The binder covered a mostly helical surface of a DUF86 domain-containing protein from the Parcubacteria group, where hydrocarbon and aromatic side chains lay among charged ones beside an acidic loop. All structures and effects on binding described here came from computational prediction, not from laboratory measurement.

The target sequence was MKTEIIEKKLEQIKVLLKELKGLLAKPFSLQGFGMIIIRAAERDFQLVVDTASDINMVIVAEKTGKIPENYWRAFSDLEELGIFDEKVLKQLIQASRLRNVLVHDYDFEEDFERFFNSAKFLLPAFDQYVKIIIKYINK

The starting design, a 70-residue minibinder that met the target with two helices, was SIKEIIKFLRKLLRILSELIFVLMQAKEKKGGKEAKKIDKMIDIAAAAFDYVEELLEEAEKEEEEEEANQ

A model of the two together, with the target as the first chain:
């Protein structure tokens, strides 16, 4: 297993999660610096999901011999490892769905408050993700 | 047009994502049989999201191929 690469990506996720938690701890606002905070949170959220997806692809490919056809199946394929609580895994998969919505939401009404609240709801699943992956690669 | 289909599919993904989040939040307030009913609704909405995402990927490929061939 390429644990050195995974460890570097986990450190990146920890930094992004710390920043994202700080952004999402602020009150939701569309005025003043509020939109800058929301845009930064969207970017950090996307980067957390994408960096975790990179880790997932390495693990799934090594464990199963299959290369996932797309980023989002890498989270779903983690189910075969049996290392995640069902609730945590479903929340991680939903985070990947939200990431896809953000990337495709080019021309339209984004519900910024819903993103803000959804990201806050999903954050604890990534704390668990980091802990579980660290334990997995240190076996 | 393929562009209008793509726009519609993107809207549908957003709506389905929002539905899944509302159901997940509602589940946290429930237990037993009600939580299991909400789980089934989540599974249906998630399957719909995943299917629409496949349709969107196919539509985006078709758009790219048409533009490349012109």
């Amino acid at each position: 297993m390429k644990t050195e690469i995974i460890e570097k990506k986990l450190e990146q996720i920890k930094v992004l999660l710390k920043e994202l938690k700080g952004l999402l701890a602020k009150p939701f606002s569309l005025q003043g610096f509020g939109m800058i905070i929301i845009r930064a949170a969207e970017r950090d959220f996307q980067l957390v999901v994408d960096t975790a997806s990179d880790i997932n692809m390495v693990i799934v490919a090594e464990k199963t011999g299959k290369i996932p056809e797309n980023y989002w199946r890498a989270f779903s394929d983690l189910e075969e490892l049996g290392i995640f609580d069902e609730k945590v895994l479903k929340q991680l998969i939903q985070a990947s769905r939200l990431r896809n919505v953000l990337v495709h939401d080019y021309d339209f009404e984004e519900d910024f408050e819903r993103f803000f609240n959804s990201a806050k709801f999903l954050l604890p699943a990534f704390d668990q993700y980091v802990k579980i992956i660290i334990k997995y690669i240190n076996k | 047009s393929i562009k209008e289909i793509i726009k519609f599919l993107r809207k549908l993904l957003r709506i389905l994502s929002e539905l899944i989040f509302v159901l997940m939040q509602a589940k946290e307030k429930k237990g037993g049989k009600e939580a299991k009913k909400i789980d089934k609704m989540i599974d249906i909405a998630a399957a719909a999201f995943d299917y629409v995402e496949e349709l969107l990927e196919e539509a985006e490929k078709e758009e790219e191929e048409e533009e490349a061939n012109q």

Each variant was made from, and compared with, the best design so far, called the reference. Replacements always refer to the binder.

With F21Q in the first helix, predicted binding stayed about level. F21 had rested against the target's Q94, L98, S118 and L122, whereas glutamine kept only S118, and salt bridges from the second helix also disappeared. New contacts from the binder's I20 and M24 may have compensated. The reference was retained.

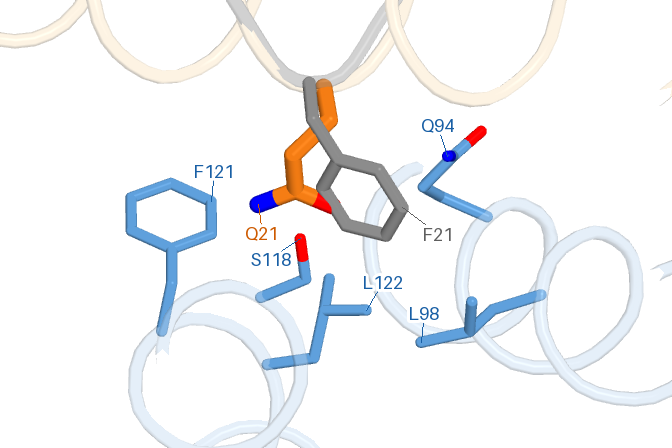
F21Q is shown near the target's Q94, L98, S118 and L122, with the old side chain gray, the new one orange and target residues blue. Throughout, dashed lines are the polar contacts of just the one model drawn; the description keeps to bonds found in a majority of the models.

Engineered into the reference, E18R greatly loosened predicted binding. E18 had lain against the target's R114, close to the like-charged D111, but the variant could not be placed reliably on the target. Repulsion between the new arginine and R114 was a possible cause.

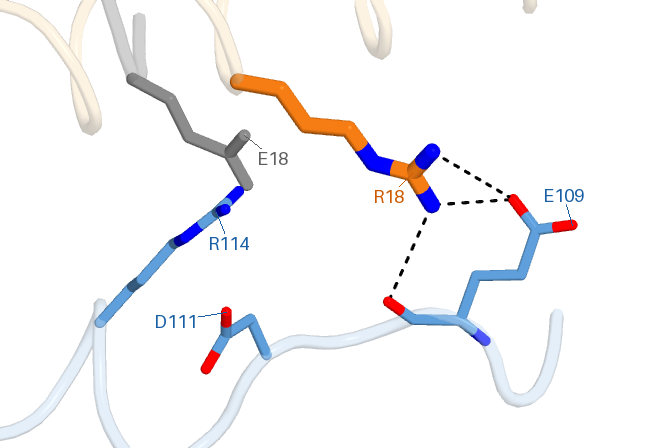
E18R is shown with the target's E109, D111 and R114.

Carrying I20H, the binder was severely impaired in modelled binding. I20 had leaned on the target's Q94, and with histidine no dependable complex emerged. A polar ring perhaps fitted poorly where a branched hydrocarbon had been.

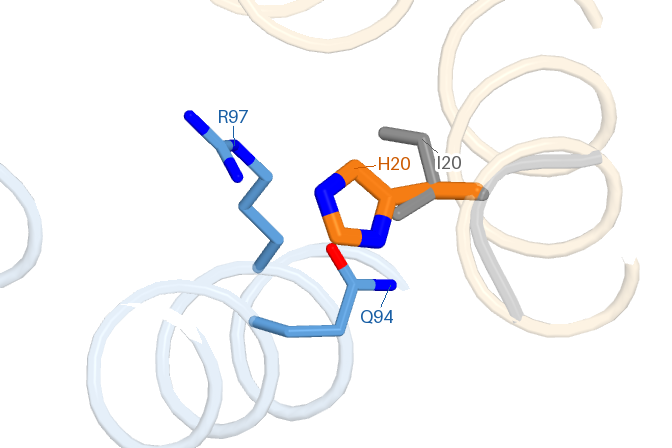
I20H is shown beside the target's Q94 and R97.

Predicted binding dropped with I20M and D39E together. Methionine still touched the target's Q94, and the longer acid at 39, in the second helix, reached a salt bridge with the target's K90. However, the binder's S17 lost its backbone hydrogen bond with Q94 and its M24 left K90, so the new ion pair may have come at the expense of the neighboring fit.

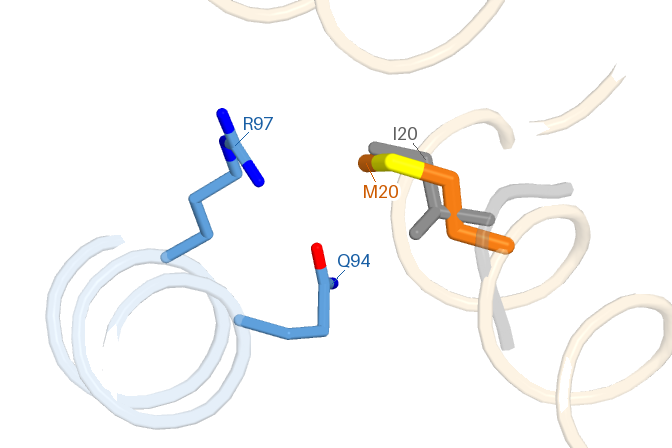
I20M is shown beside the target's Q94 and R97.

The pair R14F and E60S weakened computed binding. Phenylalanine kept the arginine's contact with the target's V101 and added D111, while the short serine lost the glutamate's hydrogen bond to the target's H104. That loss, or an uncharged ring beside the acidic loop, could have been responsible.

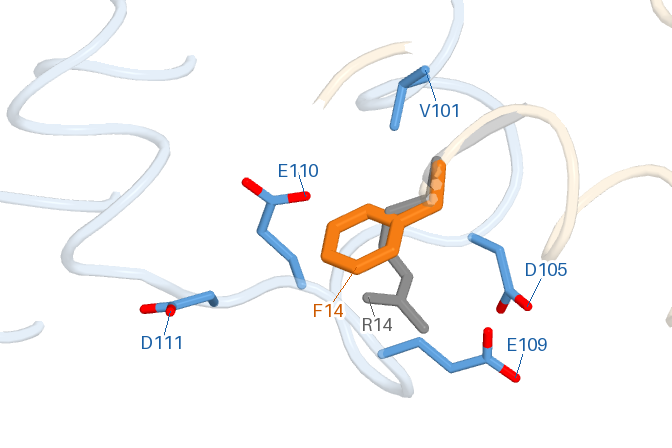
R14F is shown with the target's V101, D105, E109 and D111.

A variant bearing F21W and E60P was predicted to bind far less well. Tryptophan hydrogen-bonded to the target's S118 and met N117 and F121, but abandoned Q94, L98 and L122. Proline gave up the bond to the target's H104 and, lacking an amide hydrogen, may also have distorted the second helix.

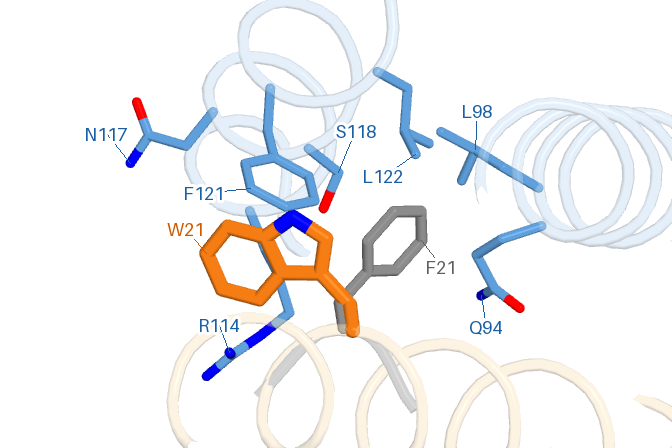
F21W is shown among the target's L98, N117, S118, F121 and L122.

Given S17V and M24A, predicted binding fell steeply. Valine lost the serine's side-chain hydrogen bond to the target's Q94, kept the backbone one, and gained contact with R97 and V101. Alanine retained only the target's F121, where methionine had also reached K90 and Q94. This variant alone could not apportion the loss.

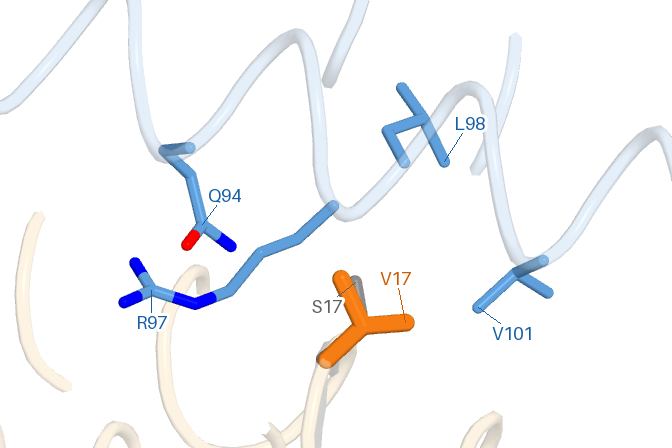
S17V is shown with the target's Q94, R97, L98 and V101.

Introducing E28D roughly preserved modelled binding. The shorter acid still paired with the target's K87 but no longer touched F121, which suggested that this ring contact mattered little. The reference stood.

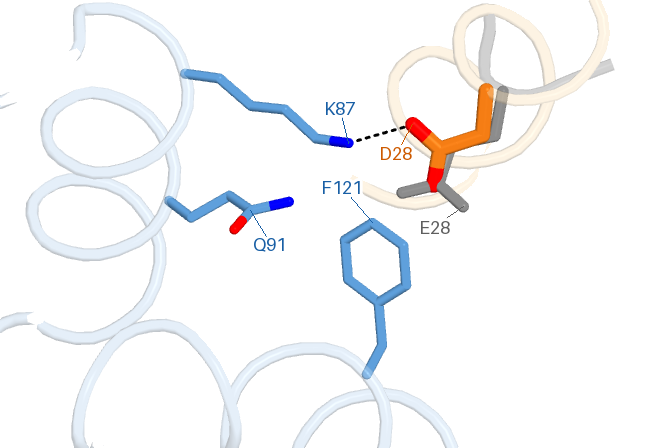
E28D is shown near the target's K87, Q91 and F121.

With A46W and D50Q, the binder was greatly impaired in predicted binding. A46 had only grazed the target's R97, with which D50 had formed a salt bridge, and the variant found no trustworthy placement. Crowding by tryptophan seemed plausible, particularly as F21Q had lost the same bridge without apparent cost.

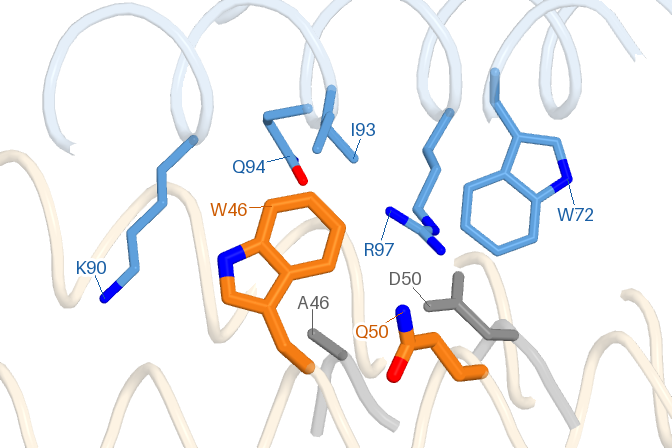
A46W and D50Q are shown with the target's W72, Q94 and R97.

Computed binding held about steady with F49Y. The phenylalanine had touched the target's R97 and V101, whereas tyrosine kept only R97. Other contacts came and went, including the hydrogen bond from the binder's E60 to the target's H104, which was lost. The added hydroxyl brought no evident advantage and was not adopted.

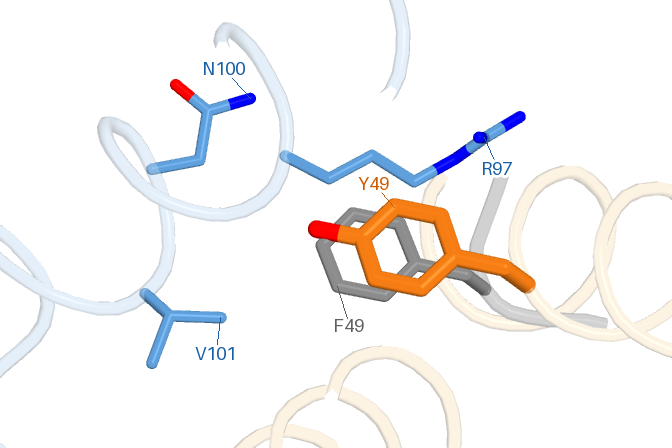
F49Y is shown beside the target's R97, N100 and V101.

Together, M24L and D50W sharply loosened predicted binding. No reliable complex remained to show what had become of the methionine's contacts with the target's K90, Q94 and F121, or of the aspartate's pairing with R97. Either the branched leucine or the bulky tryptophan might have disturbed the fit.

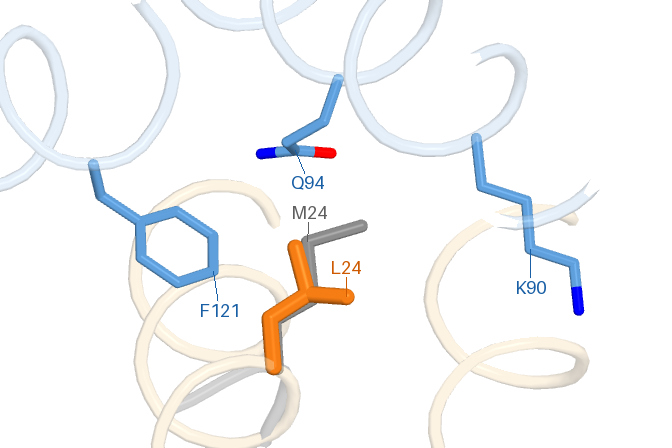
M24L is shown near the target's K90, Q94 and F121, with the variant laid onto the earlier design's pose.

Carrying S17V alone, the binder was improved in predicted binding and became the reference. Valine kept the backbone hydrogen bond with the target's Q94 and nestled against R97, L98 and V101. Covering this largely hydrocarbon surface probably outweighed the loss of the serine hydroxyl. The result also implicated M24A in the earlier decline of the pair.

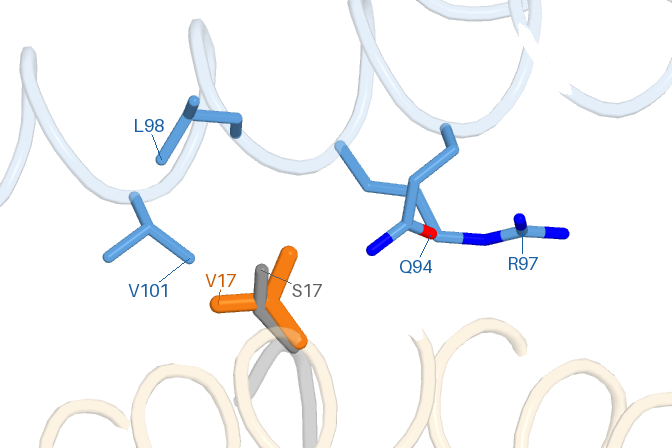
S17V is shown among the target's Q94, R97, L98 and V101.

Modelled binding rose with A46G and E53F, and both were carried forward. Glycine, like alanine, scarcely met the target's R97. In the reference, E53 had formed a salt bridge with the target's R73 and a hydrogen bond with N100; phenylalanine instead lay against W72, N100 and H104. A ring among aromatic neighbors was the likelier source of the gain, although it was not tested alone.

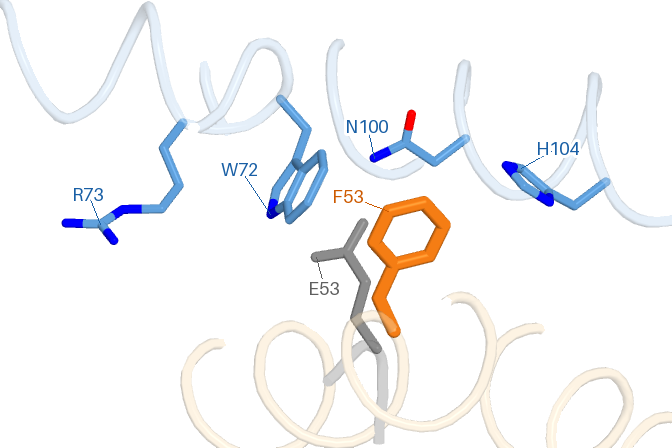
E53F is shown with the target's W72, R73, N100 and H104.

Built into this new reference, I15E and E18Y tightened predicted binding, and both were kept. I15 had made no lasting target contact, but E15 took over the salt bridge to the target's R114 from E18. Tyrosine spread across the target's L98, R114, F115 and S118 and hydrogen-bonded to the F115 backbone, while the binder's R14 gained a bridge to the target's E109. The pair thus appeared to conserve a charge interaction while covering more surface.

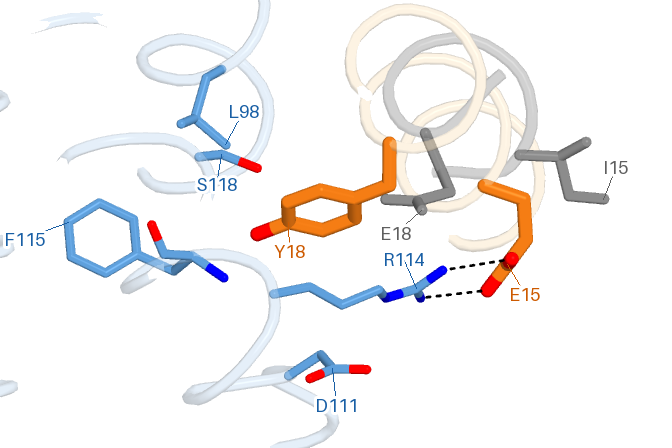
E18Y and I15E are shown with the target's L98, R114, F115 and S118.

With M24A and F53Q, the binder was impaired in computed binding. Alanine kept the target's F121 but lost K90, Q91 and Q94, and glutamine left W72 and only brushed N100 and H104. Both replacements thinned the packing, so either could have contributed.

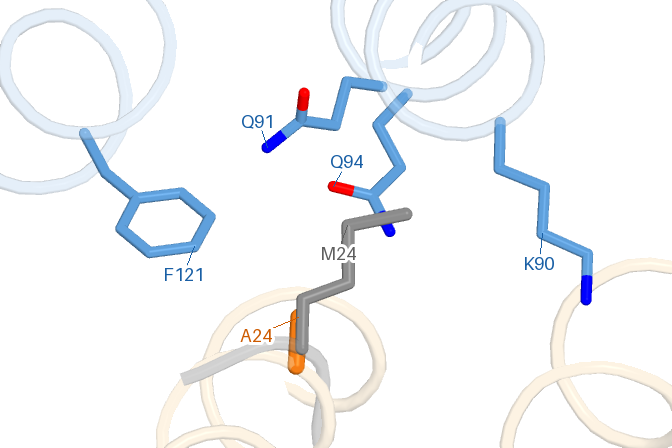
M24A is shown near the target's K90, Q91, Q94 and F121.

Predicted binding stayed about the same with K7R and F53Y. K7 had made only marginal contact with the target's D107 and E109, and arginine made nothing persistent. Tyrosine retained the target's W72, N100 and H104 and added a hydrogen bond to H104, suggesting that either ring could serve. Neither replacement was kept.

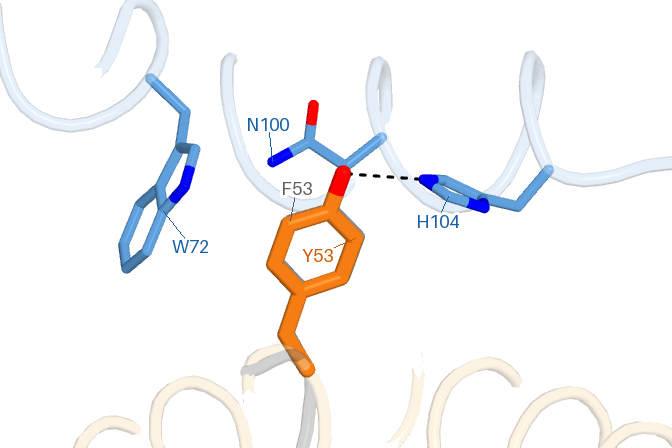
F53Y is shown with the target's W72, N100 and H104.

The combination of R10Y and M24W loosened modelled binding. Tyrosine exchanged the arginine's hydrogen bond to the target's H104 backbone for broad contact with V101 and H104 through D107, while tryptophan touched the same residues as methionine. The binder's R14 lost its salt bridges to the target's D105 and E109, a cost that the extra bulk may not have repaid.

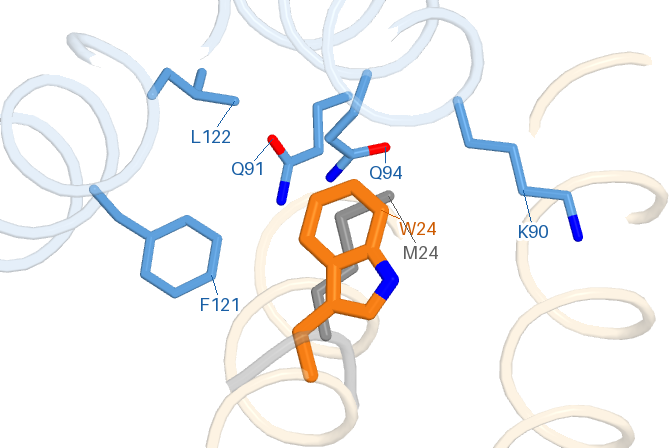
M24W is shown among the target's K90, Q91, Q94 and F121.

Bearing R10H, the binder was essentially unchanged in predicted binding. Histidine preserved the hydrogen bond to the target's H104 backbone and also rested against H104 and Y106, so a full positive charge seemed unnecessary here. The reference was retained.

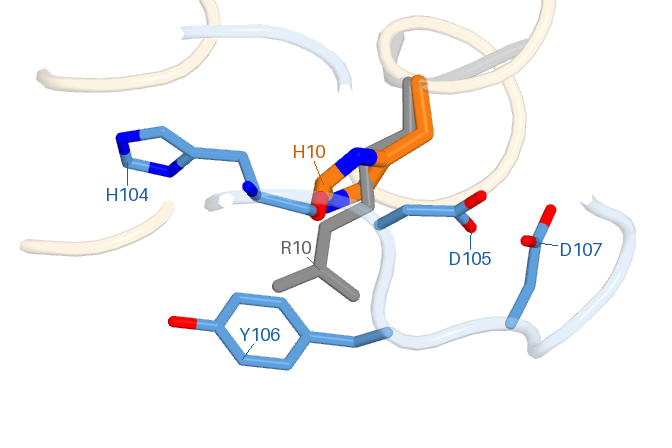
R10H is shown beside the target's H104, D105, Y106 and D107.

The best design overall carried I15E, S17V, E18Y, A46G and E53F. It was predicted to bind far better than the start, with a confidently modelled interface, and its sequence was SIKEIIKFLRKLLRELVYLIFVLMQAKEKKGGKEAKKIDKMIDIAGAAFDYVFELLEEAEKEEEEEEANQ

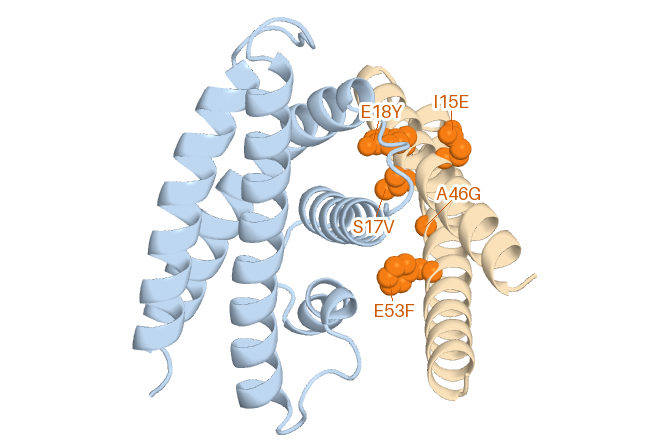
The final complex is shown with the target pale blue, the binder pale orange and side chains that differ from the start as orange spheres.

For this target, the predictions favored a nonpolar and aromatic center bordered by complementary charges. On the binder's first helix, that meant valine at 17 against the target's L98 and V101, tyrosine at 18 beside F115 together with glutamate at 15 facing R114, and retention of I20 and M24 near the target's Q94. The binder's F21 made broad contact, although glutamine was tolerated. On the second helix, the preferred designs had a small residue at 46 and phenylalanine or tyrosine at 53, against the target's W72 and H104. Around this center, they placed an acid at 28 by the target's K87, arginine at 14 by D105 and E109, and a hydrogen-bond donor at 10 by the H104 backbone.

The predictions argued most directly against arginine at binder position 18 and histidine at 20. Less certainly, because these were tested only in pairs, they disfavored shrinking or reshaping M24, tryptophan at 21, 46 or 50, and proline at 60.